The target is a low molecular weight protein tyrosine phosphatase family protein from Betaproteobacteria.

Target sequence: MPTDLINVLFICGKNRWRSQTAEQMFAGHPDIACASASLSHDVDVAVTGELLEWAELIFVMEPEHKDKLSDRFKDHLRGKRVVCLGILDHYKYMDPALVKLLRIKVPPHLPGGGQVY

Starting nanobody, numbered sequentially along the chain: QVKLQQSGGGLVQPGGSLRLSCAASESILNAYALGWYRQAPGNQRELVATINIAGATNYADSVKGRFTISRDNAKNTVYLQMNNLEPGDTAVYYCNLERKTREEGITNYWGQGTQVTVSS

Backbone model:
Amino acid sequence: MPTDLINVLFICGKNRWRSQTAEQMFAGHPDIACASASLSHDVDVAVTGELLEWAELIFVMEPEHKDKLSDRFKDHLRGKRVVCLGILDHYKYMDPALVKLLRIKVPPHLPGGGQVY
Amino acid sequence: QVKLQQSGGGLVQPGGSLRLSCAASESILNAYALGWYRQAPGNQRELVATINIAGATNYADSVKGRFTISRDNAKNTVYLQMNNLEPGDTAVYYCNLERKTREEGITNYWGQGTQVTVSS
């Protein structure tokens, strides 16, 4: 049975703290399936072409991440929405300040009109 | 109806290795999560390992460093490589696929089970 969800991928550059925080925050959203990965090969979960083929909506944290993603995976990004959140690498996993930023910046791009309760 | 067909398992001596396989009847790219659980006689079924679409893994403490979960999306198959087996690993092993849909939330599908016995 095909999924009726939007596949959402959160991407960080060097670590996965911002992207993994976003994944955790939005895991319960009824209209999406979400995952997180890093552009670095030094972390536990790296971006792959296959993961990008799965994703329909992609969030990156910084403009440089969007550029690096495009340079490395150009053929896998056709037809994908890529949104830069503008969140700098100042936060550890689940930092309250990071959570607050994600609650503001992510929902406007999700199905259901941006409600987060 | 996702069907999960398990293979592998059997009898092995302590220190030995086994590889379990679980083939899905549908693409595992639609799976929200894939996992392996085990149940020894008299015990509750317990988590062994999980892997998500991004390749993020989680392991029970008792198997870290010895067991490896992996997935082959082209073959619609999830694997459990079990190294340095101990008598305490003796159990029936079950593969699991989680599907998430808007209407039903999380639905779990289970393989038929595969016996692993670690004995001298």

All structures and binding outcomes here are computed predictions, not measurements.

## Mutant 1: A33L

If the binder carries A33L, is binding predicted to get stronger? Yes, it strengthens, and this mutant becomes the baseline. Neither alanine nor leucine at this CDR1 position keeps steady contact with the target, so the contacts leave the gain unexplained.

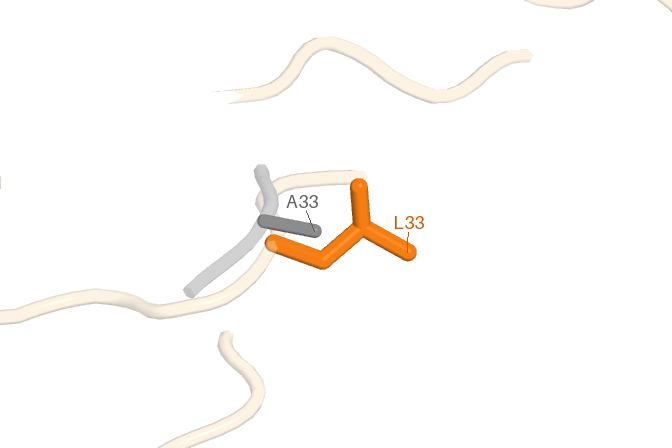
A33L, with the old side chain gray and the new one orange; target residues, blue in these close-ups, are too distant to appear. Each close-up shows one of several predicted models, with close polar atoms joined by dashes; the description keeps to bonds found in a majority of the models.

## Mutant 2: I53F

With I53F introduced, does predicted binding go down? Yes, it drops sharply. In CDR2, Ile53 rests against the target's Leu51 and Trp54, whereas phenylalanine yields no reliable bound structure. This hydrophobic patch may lack room for a rigid ring.

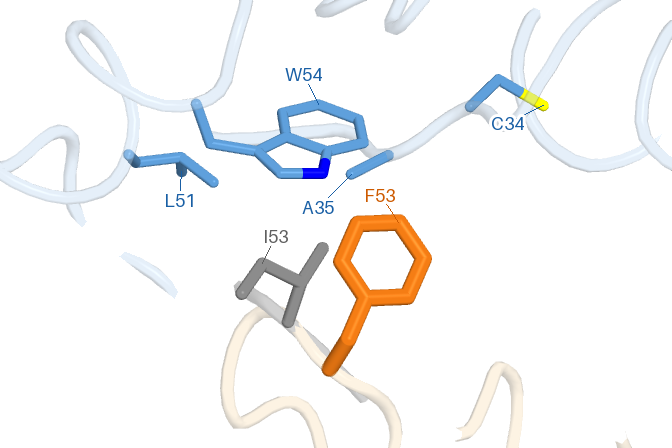
I53F with target Ala35, Leu51 and Trp54.

## Mutant 3: L29K

Is modelled binding preserved in the L29K mutant? No, it is reduced. Both side chains at this CDR1 position only graze the target's Glu50 and Trp54. Elsewhere, binder Asn30 loses its hydrogen bond to the target's Met1 backbone, and binder Ile53 and Asn73 lose packing against target Leu51 and Glu50, respectively. The cost therefore seems indirect.

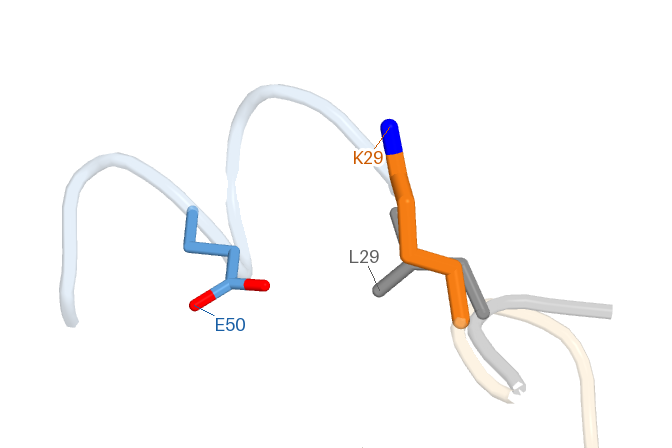
L29K with target Glu50.

## Mutant 4: A56K

Is A56K predicted to be a stronger or weaker binder than the baseline? Neither, it is about on par, so alanine stays. In CDR2, Ala56 just brushes the target's Val45. Lysine reaches far enough to lie against it, but brings a positive charge near target Arg16, and repulsion may cancel the benefit.

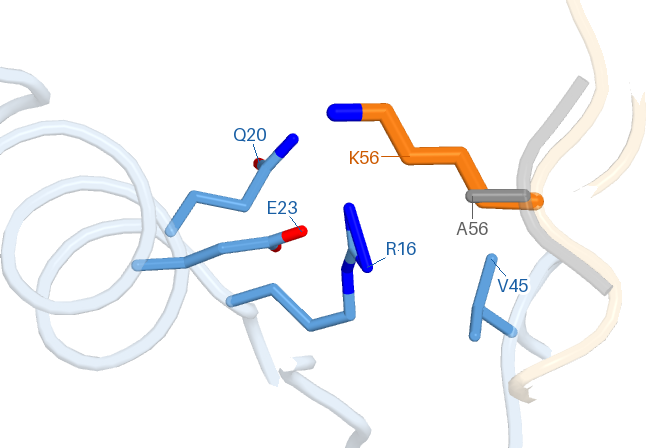
A56K with target Arg16 and Val45.

## Mutant 5: R102L

Would you agree that R102L is predicted to bind better than the baseline? No, it binds far worse. In CDR3, Arg102 lies against the target's Asp31, forms a salt bridge with it, and hydrogen-bonds through its backbone to target Asp4. Leucine touches both aspartates but makes neither bond, and a hydrocarbon is probably a poor neighbor for their charges. Binder Asn30 also releases target Met1, and binder Asn73 loses packing against target Glu50.

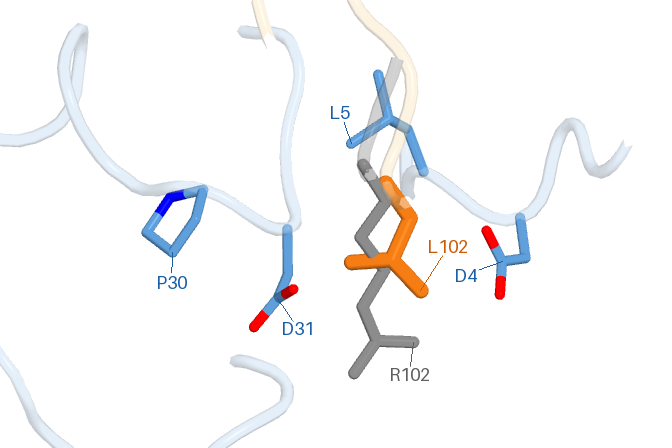
R102L with target Asp4 and Asp31.

## Mutant 6: K100Y

True or false: is K100Y expected to outperform the baseline? False, it falls far short. In CDR3, Lys100 runs along the target's Leu5 and hydrogen-bonds to the backbone of target Ala27, His29 and Ile32. An ammonium tip suits such a cluster of carbonyl oxygens. Tyrosine presumably cannot serve them all, and no dependable pose emerges.

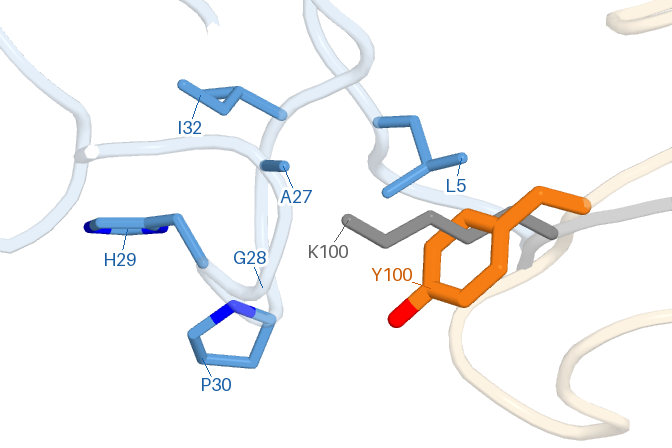
K100Y with target Leu5, Ala27, His29 and Ile32.

## Mutant 7: R102S

Would R102S strengthen the computed binding? No, it weakens it instead. Serine touches the target's Thr3 and hydrogen-bonds to its backbone, but arginine's bonds to target Asp31 and Asp4 disappear, as does binder Asn30's hold on target Met1. The new hydrogen bond may be partial compensation, since the drop is smaller than with leucine.

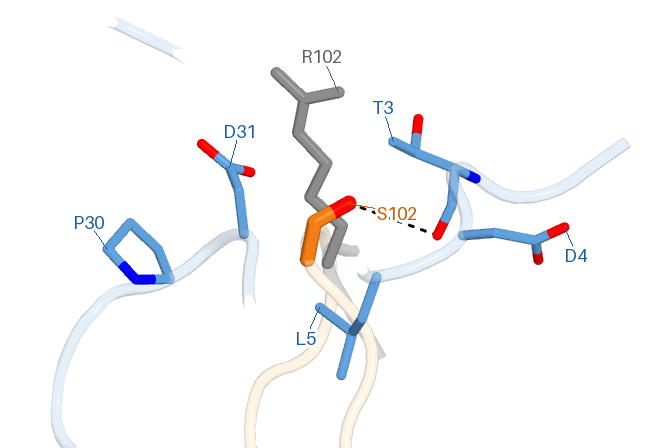
R102S with target Thr3, Asp4 and Asp31.

## Mutant 8: Y32Q+A56R

Does introducing Y32Q+A56R lower predicted binding? No, it goes up, and both mutations join the baseline. In CDR1, Tyr32 hydrogen-bonds to the target's Ala27 backbone and leans on target Ala33, while glutamine only skims target Ala33 and Cys34. Binder Asn30 also loses packing against target Met1.

Arg56, however, goes well beyond alanine's light touch on target Val45. It lies against that residue and target Gln20, and hydrogen-bonds to both the backbone and side chain of target Ser36. Its broad guanidinium group makes bonds that lysine does not, though the gain can only be credited to the pair.

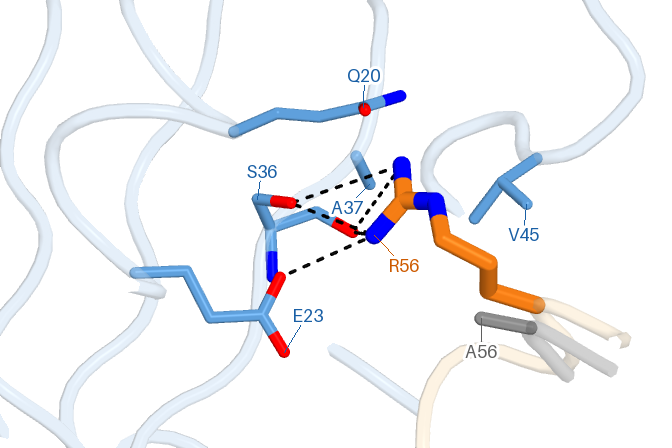
A56R with target Gln20, Ser36 and Val45.

## Mutant 9: E103Y

Does the E103Y mutant preserve predicted binding? Yes, essentially unchanged, and glutamate stays. Neither residue at this CDR3 position engages the target steadily. Binder Lys100 gains contact with target Pro30, to no evident benefit.

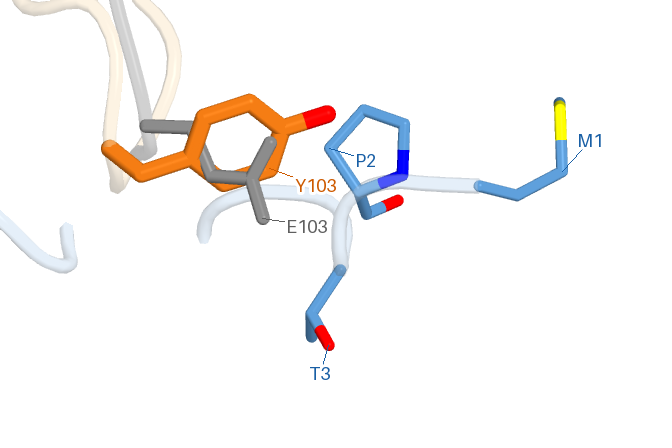
E103Y with target Met1, Pro2 and Thr3.

## Mutant 10: E103S

Is E103S modelled as stronger or weaker than the baseline? Neither, it is about level, and the baseline stands. Serine grazes the target's Asp4, where glutamate has no steady partner. With acidic, aromatic and small side chains faring alike, this position appears to contribute little.

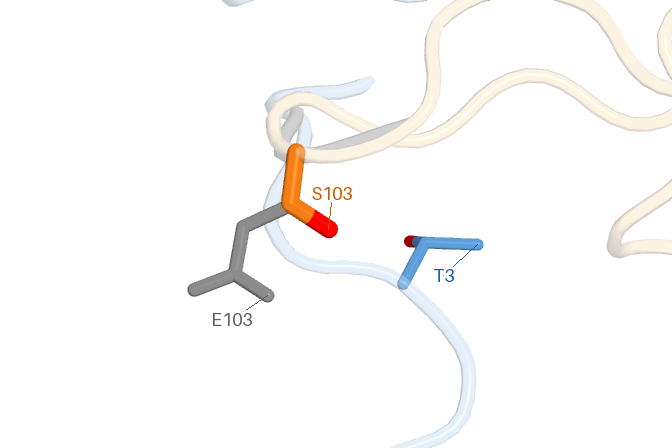
E103S with target Thr3.

## Mutant 11: R56L

Suppose someone claims that R56L improves predicted binding: should you agree? No, it binds worse. Leucine keeps contact with the target's Val45 and adds target Asp44, but gives up target Gln20 and the hydrogen bonds to target Ser36. This isolates the value of Arg56 over leucine and suggests that packing alone is insufficient here.

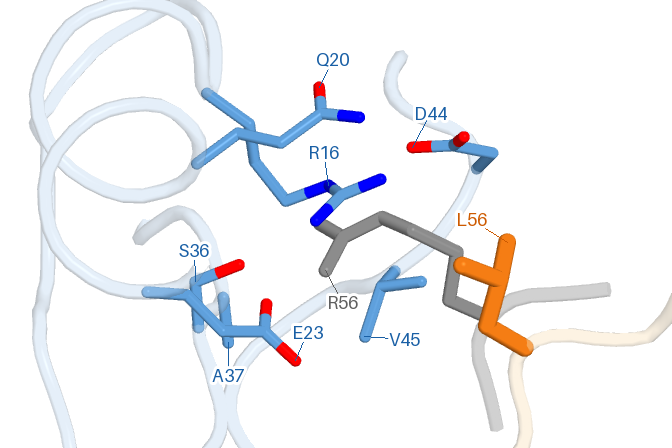
R56L with target Gln20, Ser36, Asp44 and Val45.

## Mutant 12: R102G

Is it true that R102G would beat the baseline in predicted binding? No, it underperforms badly. Glycine has no side chain to pair with the target's Asp31 and only brushes target Pro2 and Pro30. Leucine, serine and glycine all forfeit the salt bridge and all fare worse, which points to that charge pair as an anchor.

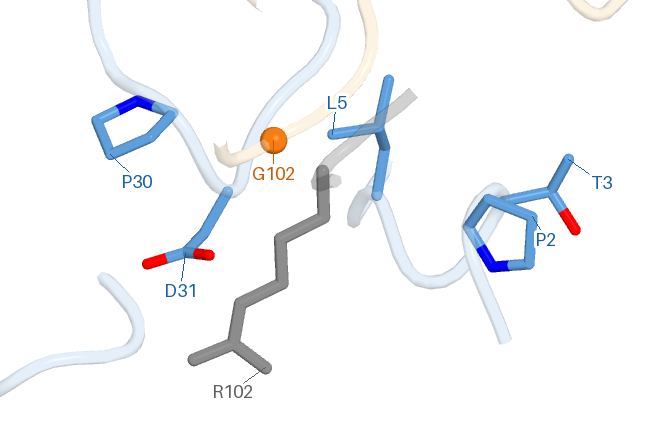
R102G with target Pro2, Pro30 and Asp31.

## Mutant 13: N52L+I53R

If the binder carries N52L+I53R, does modelled binding get stronger? No, it weakens. In CDR2, Asn52 hydrogen-bonds to the target's Glu23, which leucine cannot do. Arg53 keeps contact with target Trp54 but trades target Leu51 for Ala35, placing a charged side chain at a hydrophobic patch. Either mutation could be responsible.

CDR3 contacts shift too: binder Arg99 bonds to the target's Met1 backbone, and binder Thr101 and Arg102 engage target Thr3, while Arg102 loses packing against target Asp31.

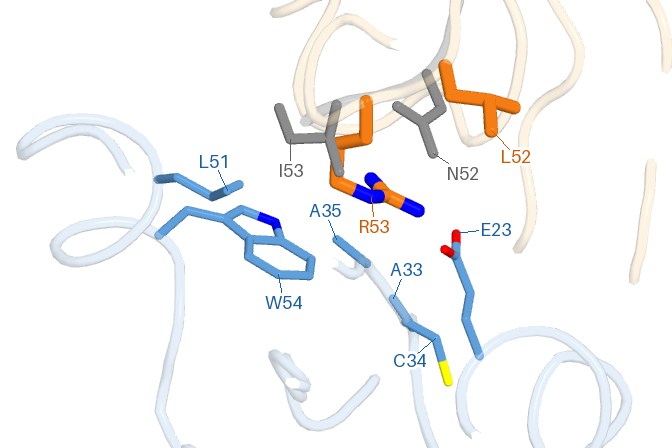
N52L+I53R with target Glu23, Ala35, Leu51 and Trp54.

## Mutant 14: I53F

On the present baseline, does I53F bring predicted binding down? Yes, it drops steeply. Isoleucine's fit against the target's Leu51 and Trp54 again gives way to no trustworthy pose. The same result in two backgrounds suggests that shape matters here as well as hydrophobicity.

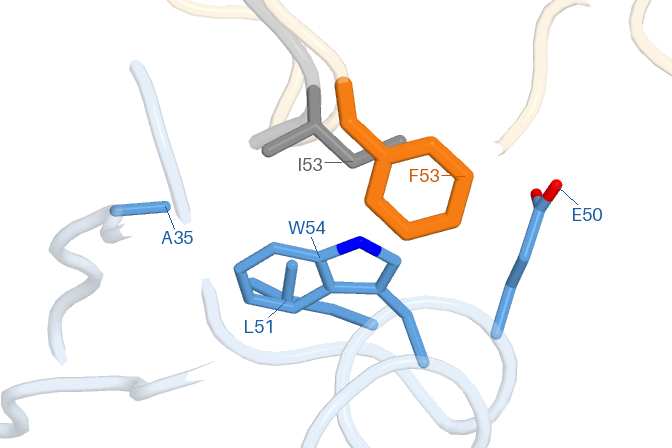
I53F with target Ala35, Glu50, Leu51 and Trp54.

## Mutant 15: G55R

Is computed binding preserved in the G55R mutant? It is preserved and improved, so Arg55 enters the baseline. In CDR2, Gly55 makes only faint contact with the target's Val45, whereas arginine reaches target Glu50 and forms a salt bridge. That charge pair likely outweighs the packing that the binder's framework residue Asn73 loses against the same glutamate.

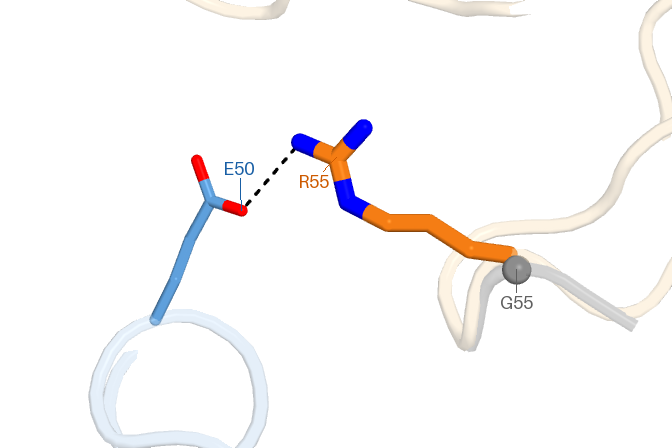
G55R with target Glu50.

## Mutant 16: A54L

Is A54L expected to bind more strongly or more weakly than the baseline? Much more weakly. In CDR2, Ala54 sets its methyl group against the target's Leu51, and with leucine no credible bound arrangement is found. The space probably fits only a small side chain.

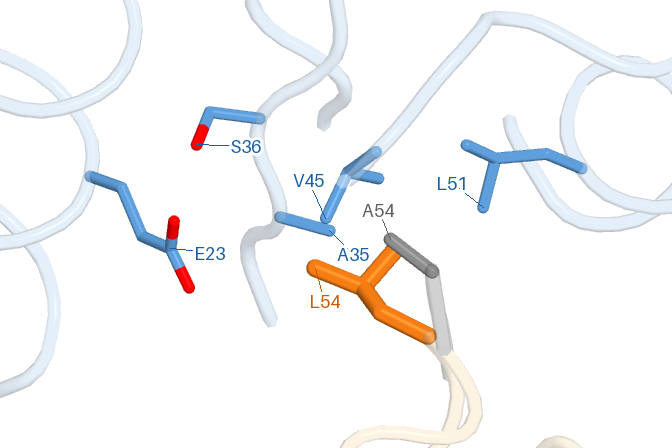
A54L with target Ala35, Val45 and Leu51.

## Mutant 17: L29I+K100M

Do you agree with the claim that L29I+K100M is a better predicted binder than the baseline? You should not, as it binds far worse. Leu29 hydrogen-bonds through its backbone to the target's Trp54, which isoleucine merely grazes. Met100 keeps contact with target Leu5, but loses target Pro30 and lysine's backbone hydrogen bonds, having no donor at its tip. Binder Arg102 gains packing against target Asp4. The lost bonds are a plausible cause, but the mutations' effects cannot be separated.

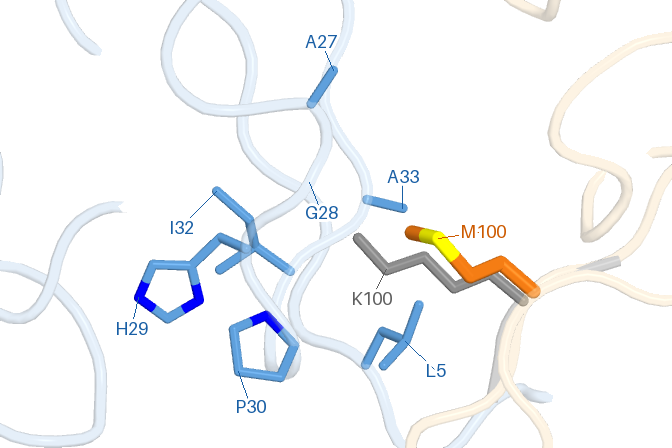
K100M with target Leu5, Ala27, His29, Pro30 and Ile32.

## Mutant 18: R99M+K100R

True or false: would R99M+K100R outperform the baseline in the predictions? False, it underperforms. In CDR3, Arg99 lightly touches the target's Met1, while Met99 has no steady contact. Arg100 retains target Leu5 and the backbone bonds to target Ala27, His29 and Ile32, but loses target Pro30. Binder Arg56 also loses a salt bridge that it makes with target Asp44 in the baseline. Keeping the backbone bonds may limit the damage, though neither mutation can be singled out.

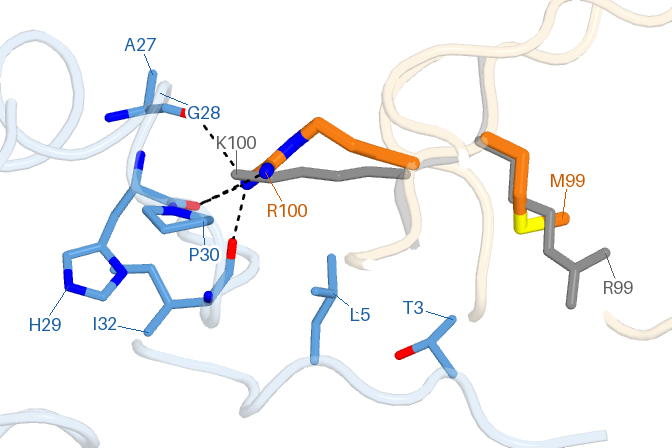
R99M+K100R with target Leu5, Ala27, His29, Pro30 and Ile32.

## What the predictions favor

The best design is mutant 15, carrying Y32Q+A33L+G55R+A56R. It is predicted to bind far better than the starting nanobody, with a confidently modelled interface.

Final sequence: QVKLQQSGGGLVQPGGSLRLSCAASESILNAQLLGWYRQAPGNQRELVATINIARRTNYADSVKGRFTISRDNAKNTVYLQMNNLEPGDTAVYYCNLERKTREEGITNYWGQGTQVTVSS

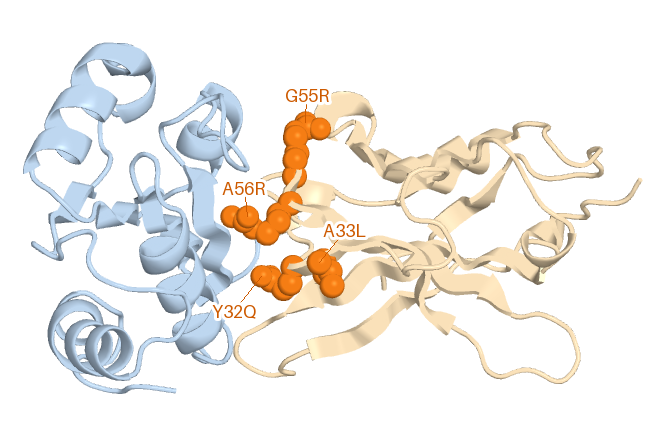
The whole final complex, with the target pale blue, the binder pale orange and the side chains that differ from the start as orange spheres.

The predictions favor a snug hydrophobic contact accompanied by well-placed positive side chains. In CDR2, the binder does best with isoleucine at 53 against the target's Leu51 and Trp54, and little alanine at 54 against target Leu51. Beside them, arginine at 55 pairs with target Glu50, and arginine at 56 bonds to target Ser36 and Asp44. In CDR3, lysine at 100 supplies hydrogen bonds to the backbone of target Ala27, His29 and Ile32, and arginine at 102 pairs with target Asp31.

In CDR1, the predictions prefer leucine to lysine at 29, and to alanine at 33 despite its lack of steady target contact. Position 103 tolerates both replacements tried. They disfavor added bulk at 53 or 54, and uncharged replacements for Arg56, Lys100 or Arg102. Positive charge alone is not enough: lysine gains nothing at 56 and does harm at 29, so a charged side chain seems to help only where it reaches a suitable partner.